Researcher: A histidine sits in a loop at this site, which also takes in helices and strands. The target is an SCP domain-containing protein from Hyphomicrobiales, and the binder is a nanobody.

Target: MPRHARPRLLAVLLLSMGLTHCALDAGRRVPPEQITVSTADAAEAATLISRYRTTRGLNAVISDADLNRAAAEQVRAVAERGKLSHGDFSGRMAAYAIAGSAAENLSAGSDTVSGAVVRWQRSPRHNDNLLMKEARRVGLAKASTPGQGYGTYWALVLAQ

Starting nanobody: QVQLVESGGGSVQPGGSLRLSCVVSGYTISGFDMGWFRQVPGKGLEWVSGIGRDGIDTYYADSVKGRFTISQDNAKNTVYLQMNSLKPEDTAMYYCAAPLTDDETGFLRSYWGKGTQVTVSS

In silico complex, binder last:
């Protein structure tokens, strides 16, 4: 393969090599194709959180399809970053029309949604979010990254 | 406790100006994103404007771009919304909002004020 021919060599020549240079060099990120996102646990999350809230005199919450989608997009980004950071919340508030009181809990490593909820209950600030008085709707998603990072990530969104 | 208090609303004629203030207590606004939202009765909540944590990056909904300016004063722990060339369509309850987050612990809570009414009528 010619190394110094440059008419667009960087595109054609490197069908196997050059294009791999730009894809996943960072090493800190999980490749997007290795991330599986699921909202299958969302209904169980709403049930667990509702029970927890109602025993404390708060309103139950319902699983909301739009919030599940928001959680799915967030948990993918969390898994990709390998960090429990929330990113650009202002942009997400606008994109999902999340209005009024809202909260987000993230965690990693729990095998089940029940385990994730218990972990949040045992952390004072995460627990405050579970017990947000104004909450009426929740969204939940899981990201799986077998063999990478924590393996499992969870995102919960609570809103009015 | 974190509190956000909006003020500066009122009644003005079309083409008029108002400046909204959001005084934050219980938390320091530098280092966090802040935003303005509005609600028209019978319609959903609409995002209006945002300002980034450094106080430099500003964002606007298309409906207000060029007419509204968001800013902050870190010494007063206050976010402002300067509203010029007001239209009847800008009539709404205006709220400021602040996401409070701990760094990389997976906690975020959005706090909202009680709102200030803006009425633009001929």

Numbering is sequential along each chain, not by an antibody scheme. How do they meet?

Modeller: That histidine is the target's H86. The binder's CDR3 runs past it, hydrogen bonding through its backbone to the target's strand residues A102, E104 and L106. All structures and binding changes here are computed predictions, not measurements.

Researcher: Taking the starting nanobody as the parent, the best design so far, what does the CDR3 swap L108V do?

Modeller: It is predicted to be strongly deleterious. The binder's L108 rests against the target's H86 and F89, with backbone hydrogen bonds to E104 and N129. With valine, no reliable pose emerges. A shorter, beta-branched side chain may fail to reach those rings.

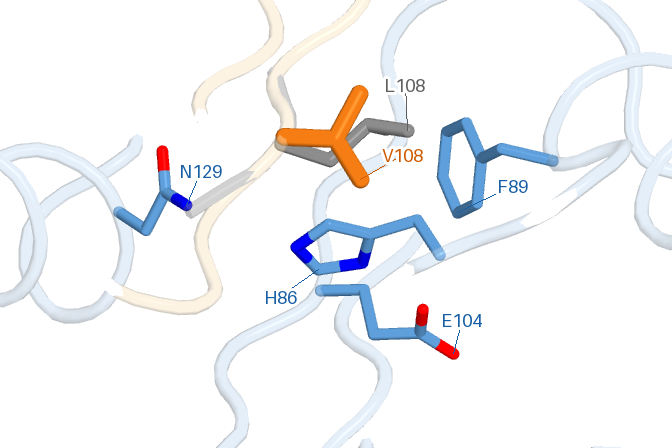
L108V near the target's H86, F89, E104 and N129, with the old side chain gray, the new one orange and target residues blue. Here and below, any dashes link polar atoms that lie close in one sampled model; some don't hold up in repeat predictions, and the text doesn't count them.

Researcher: And L108R with R109A?

Modeller: That design is a much poorer predicted binder, with no dependable placement. It puts a charge at the leucine's position and removes an arginine that hydrogen bonds to the target's D128 backbone and N129 and leans on M132. Either could be responsible.

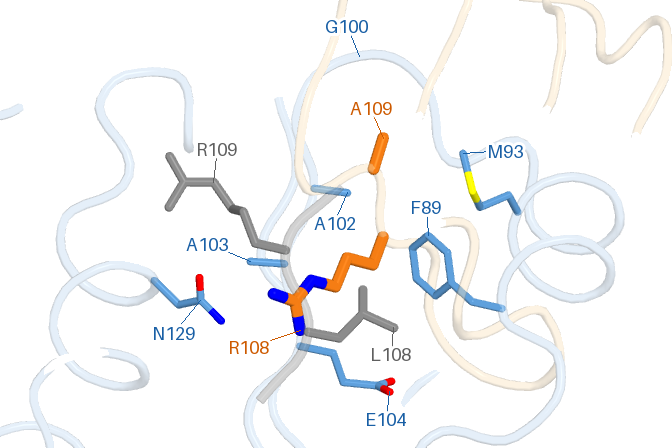
L108R and R109A laid onto the parent's pose, near target residues including F89, E104 and N129.

Researcher: What about D33P in CDR1, with F107M and S110G in CDR3?

Modeller: Together they are predicted to be highly deleterious, and the pose is uncertain. In the parent, F107 lies against the target's R125, H126 and N129, S110 meets F89 and A102, and D33 has no lasting contact. Losing the ring while altering backbone flexibility may unsettle the loops.

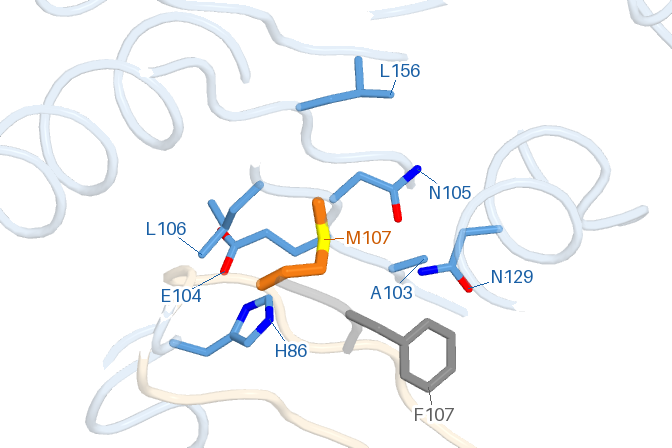
F107M laid onto the parent's pose, near target residues including H86, E104 and N129.

Researcher: How do E104G, F107Y and R109Q fare, all in CDR3?

Modeller: They give a far poorer predicted binder that finds no convincing pose. The binder's E104 only grazes the target's K83, L84 and S85. Tyrosine adds a hydroxyl to a packed ring, and glutamine drops arginine's charge and reach, but their effects cannot be separated.

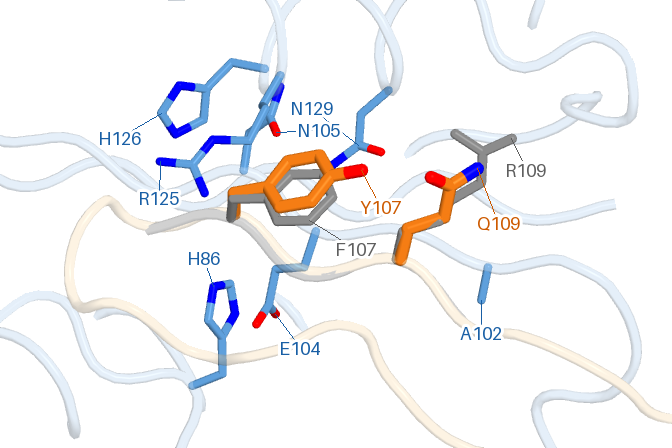
F107Y and R109Q near target residues including H86, R125, H126 and N129.

Researcher: Take D102E, F107M and L108F.

Modeller: This combination is predicted to be strongly deleterious, leaving the placement unresolved. The binder's D102, in CDR3, forms a salt bridge with the target's R125. Glutamate keeps that charge on a longer arm, but both hydrophobic side chains change shape at the same time.

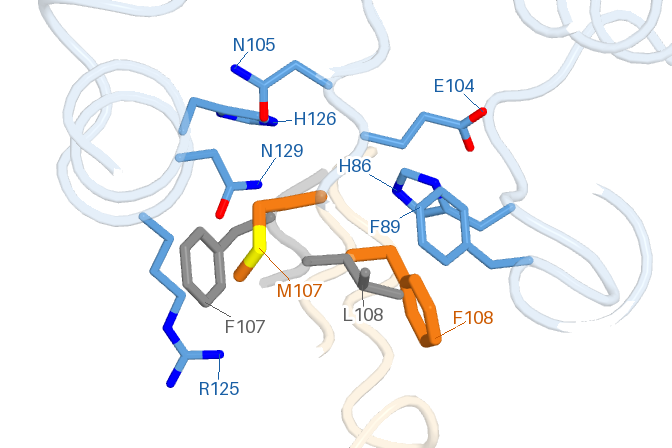
L108F and F107M near target residues including H86, F89, R125 and H126.

Researcher: What happens with D33H and G106H?

Modeller: The result is a much poorer predicted binder without a trustworthy pose. The binder's G106 brings CDR3 close enough for backbone hydrogen bonds with the target's L84, L106 and H126. There may be no room for a side chain, though D33H could also contribute.

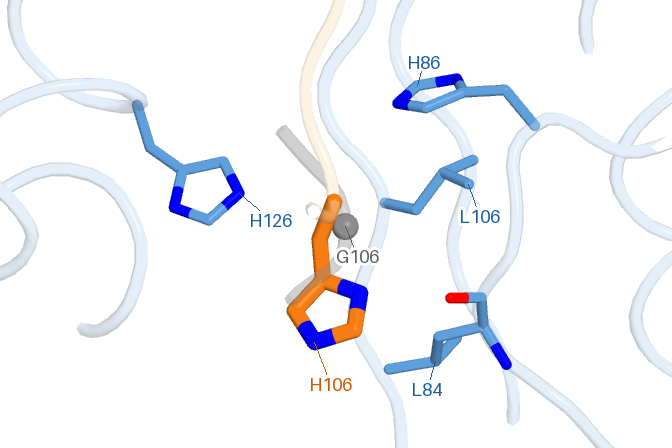
G106H near the target's L84, H86, L106 and H126.

Researcher: And A97D, G106L and F107L in CDR3?

Modeller: They are predicted to be heavily deleterious, and no clear pose forms. The binder's A97 makes no regular target contact. The leucines add bulk at the close-fitting glycine and replace the flat ring beside it, either of which might disrupt the fit.

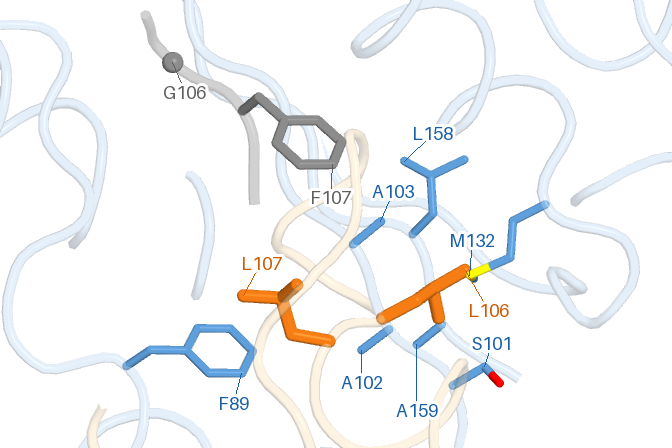
G106L and F107L laid onto the parent's pose, near target residues including F89, A102 and M132.

Researcher: What does L108H do alone?

Modeller: It makes a poorer predicted binder, though by less than valine does. The pose is again unreliable. A polar ring probably suits the target's H86 and F89 less well than leucine's nonpolar branch.

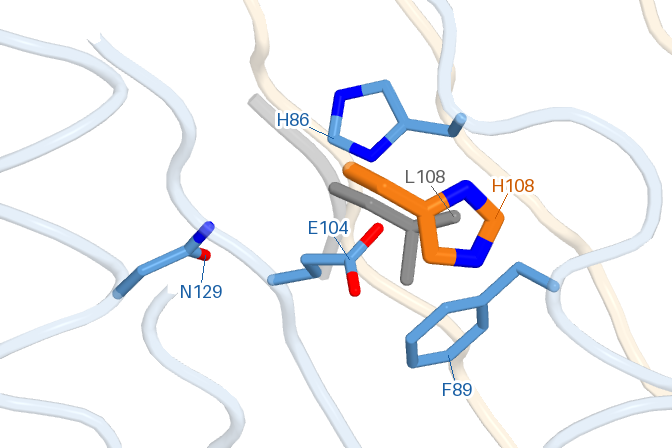
L108H near the target's H86, F89, E104 and N129.

Researcher: How about G106N with L108Y?

Modeller: The pair is predicted to be severely deleterious, with no settled placement. Both swaps enlarge residues whose backbones bond to the target, so crowding at either is plausible.

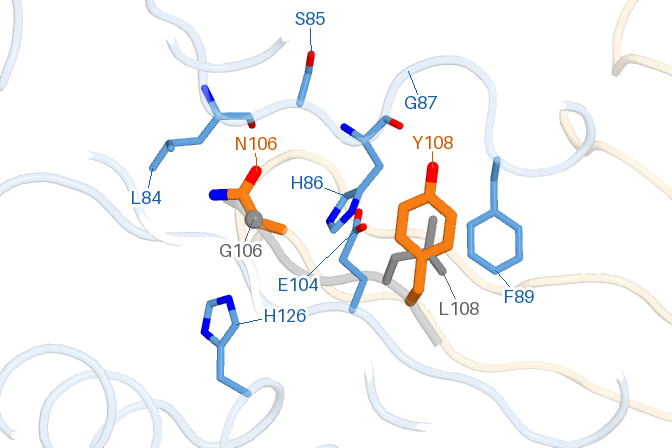
L108Y and G106N near target residues including L84, H86, F89 and H126.

Researcher: What about G31D and M34T in CDR1?

Modeller: That design is a better predicted binder and becomes the parent. Neither position touches the target consistently, before or after. The binder's R109 even loses its bond to the target's D128 backbone and its packing against N129, so the contacts do not explain the gain.

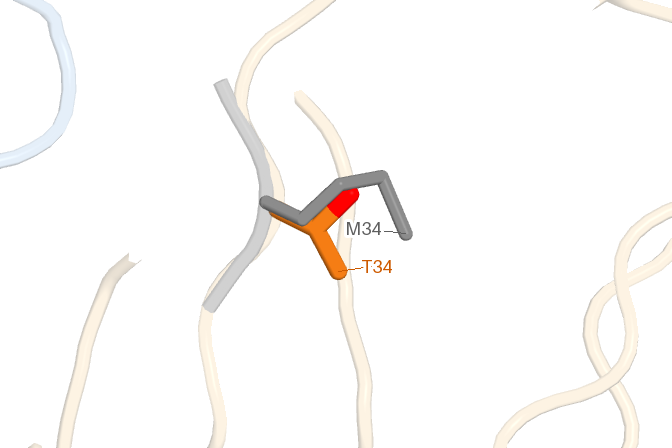
M34T, with the old binder laid onto the new pose and no target residue close enough to draw.

Researcher: From that parent, D102S?

Modeller: It is predicted to be deleterious. Short, uncharged serine only brushes the target's R125, where aspartate formed a salt bridge. The pose moves and the binder's R109 regains its bond to the target's D128 backbone, which apparently does not compensate.

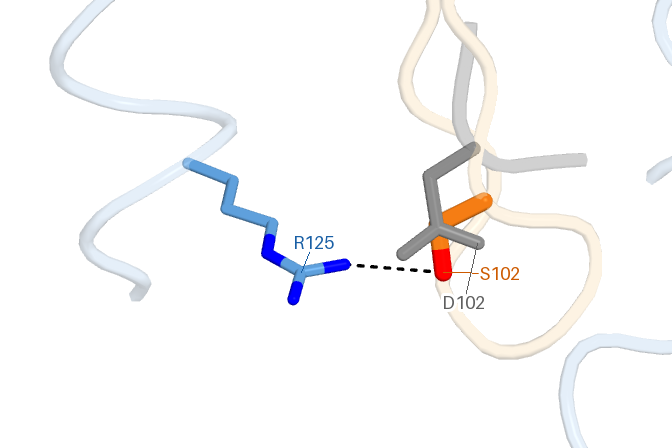
D102S beside the target's R125.

Researcher: And D33T?

Modeller: It yields a poorer predicted binder. Neither side chain holds a stable target contact here, so the cost of removing this negative charge has no visible explanation.

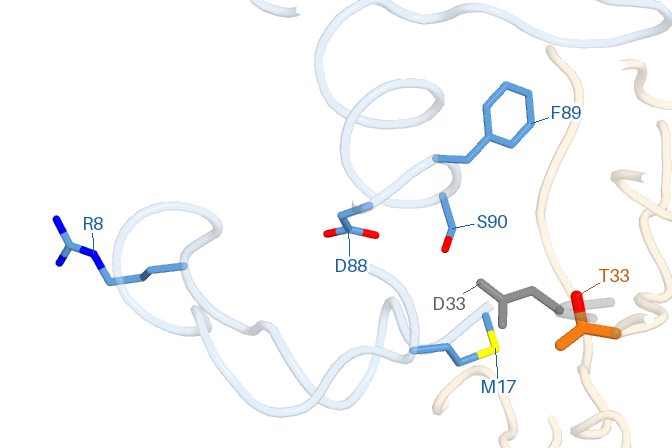
D33T near target residues including R8, D88, F89 and S90.

Researcher: What about F32L, also in CDR1?

Modeller: The swap is predicted to be strongly deleterious, and the pose becomes doubtful. The binder's F32 has no persistent target contact, so its ring may instead support the nanobody's own loops.

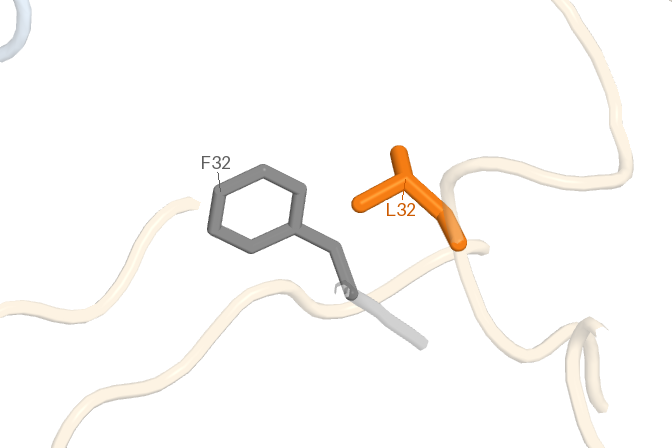
F32L, with no target residue close enough to draw.

Researcher: How does P99N in CDR3 fare?

Modeller: It produces a far better predicted binder, which takes over as the parent. Proline only skims the target's F89, whereas asparagine hydrogen bonds to the target's S90. The pose adjusts: the binder's S110 trades a hydrogen bond to the target's A102 backbone for packing against that residue, and framework W112 settles against the target's A99. The polar amide and a freer backbone may both help.

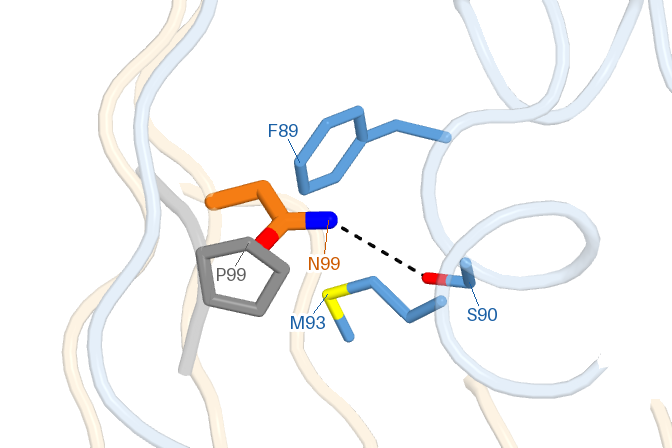
P99N near the target's F89, S90 and M93.

Researcher: And T28S and I29V in CDR1, with S110A?

Modeller: The set is predicted to be beneficial, and all of it passes into the new parent. The CDR1 positions have no sustained target contact either way. Alanine keeps serine's backbone bond and packing with the target's A102, suggesting the hydroxyl is dispensable, but no single swap can take the credit.

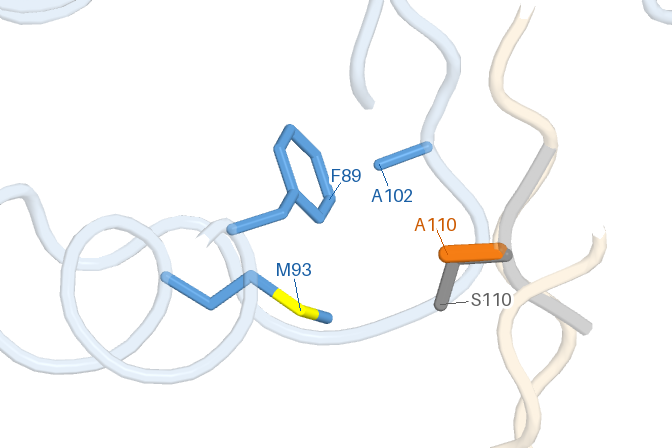
S110A near the target's F89, M93 and A102.

Researcher: What does F107I do?

Modeller: This design is a poorer predicted binder. Isoleucine keeps the backbone bond to the target's H86 and the packing on R125, but touches H126 instead of N129. As the pose shifts, the binder's Y27 loses a hydrogen bond to the target's R125, while the binder's D102 recovers its lapsed salt bridge there. A flat ring seems to fit this helix better.

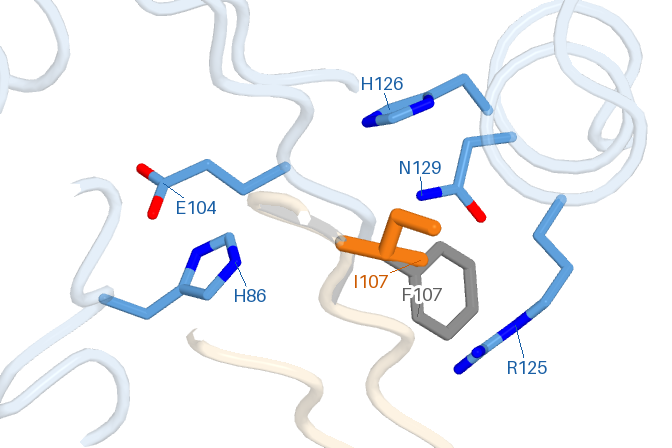
F107I near the target's H86, E104, R125, H126 and N129.

Researcher: What about Y27F in CDR1 with L108S?

Modeller: They are predicted to be strongly deleterious. Without its hydroxyl, the binder's residue 27 barely reaches the target's R125. Serine still meets the target's H86 and F89, keeps the backbone bonds and adds one to H86, but offers little nonpolar surface. The binder shifts, bringing its F37 against the target's A94 and its R109 against the target's A103. Either swap may cause the loss.

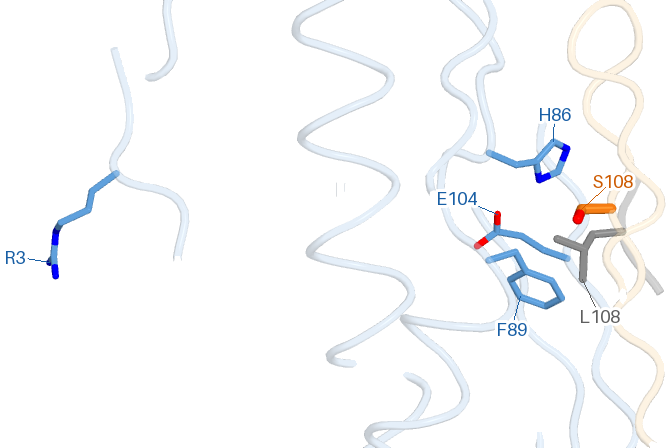
L108S near the target's R3, H86, F89 and E104.

Researcher: And L108F alone?

Modeller: It gives a much poorer predicted binder. The ring keeps contact with the target's H86 but leaves F89 for A103 and E104. Its backbone bonds survive, yet the pose moves: the binder's F37 and N99 both lose the target's S90, and the binder's L45 loses the target's A99. The extra bulk probably displaces the wider interface.

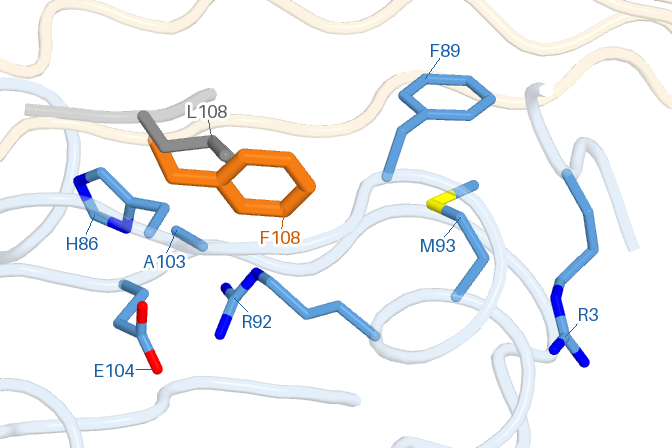
L108F near target residues including H86, F89, A103 and E104.

Researcher: Which design is best overall?

Modeller: The one carrying T28S, I29V, G31D, M34T, P99N and S110A. It is a far better predicted binder than the start, with a confidently modelled interface.

Its sequence: QVQLVESGGGSVQPGGSLRLSCVVSGYSVSDFDTGWFRQVPGKGLEWVSGIGRDGIDTYYADSVKGRFTISQDNAKNTVYLQMNSLKPEDTAMYYCAANLTDDETGFLRAYWGKGTQVTVSS

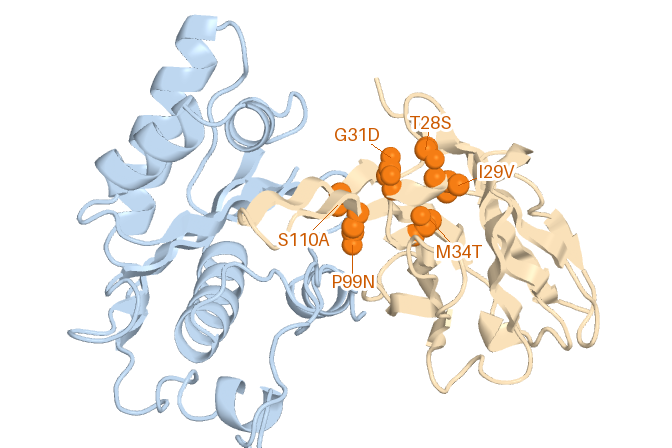
The final complex, with the target pale blue, the binder pale orange and side chains that differ from the start as orange spheres.

Researcher: So what does this target want from a binder?

Modeller: The predictions favor a CDR3 whose backbone pairs with the target's strands. On the binder, that goes with glycine at 106, phenylalanine at 107 against the target's R125 and N129, leucine at 108 against the target's H86 and F89, and a small residue at 110. The binder's asparagine 99 supplies a polar partner for the target's S90.

Around that core, the final model has the binder's Y27 bonding to the target's R125, the binder's D33 and D103 forming salt bridges with the target's R3, and framework F37, L45 and W112 covering the target's S90, M93, A99 and G100.

The predictions argue against smaller, polar or bulkier replacements for the binder's L108, against losing its rings at 32 and 107, and against removing its negative charges at 33 and 102. Side chains at binder position 106 also look unfavorable, though they appear only alongside other swaps.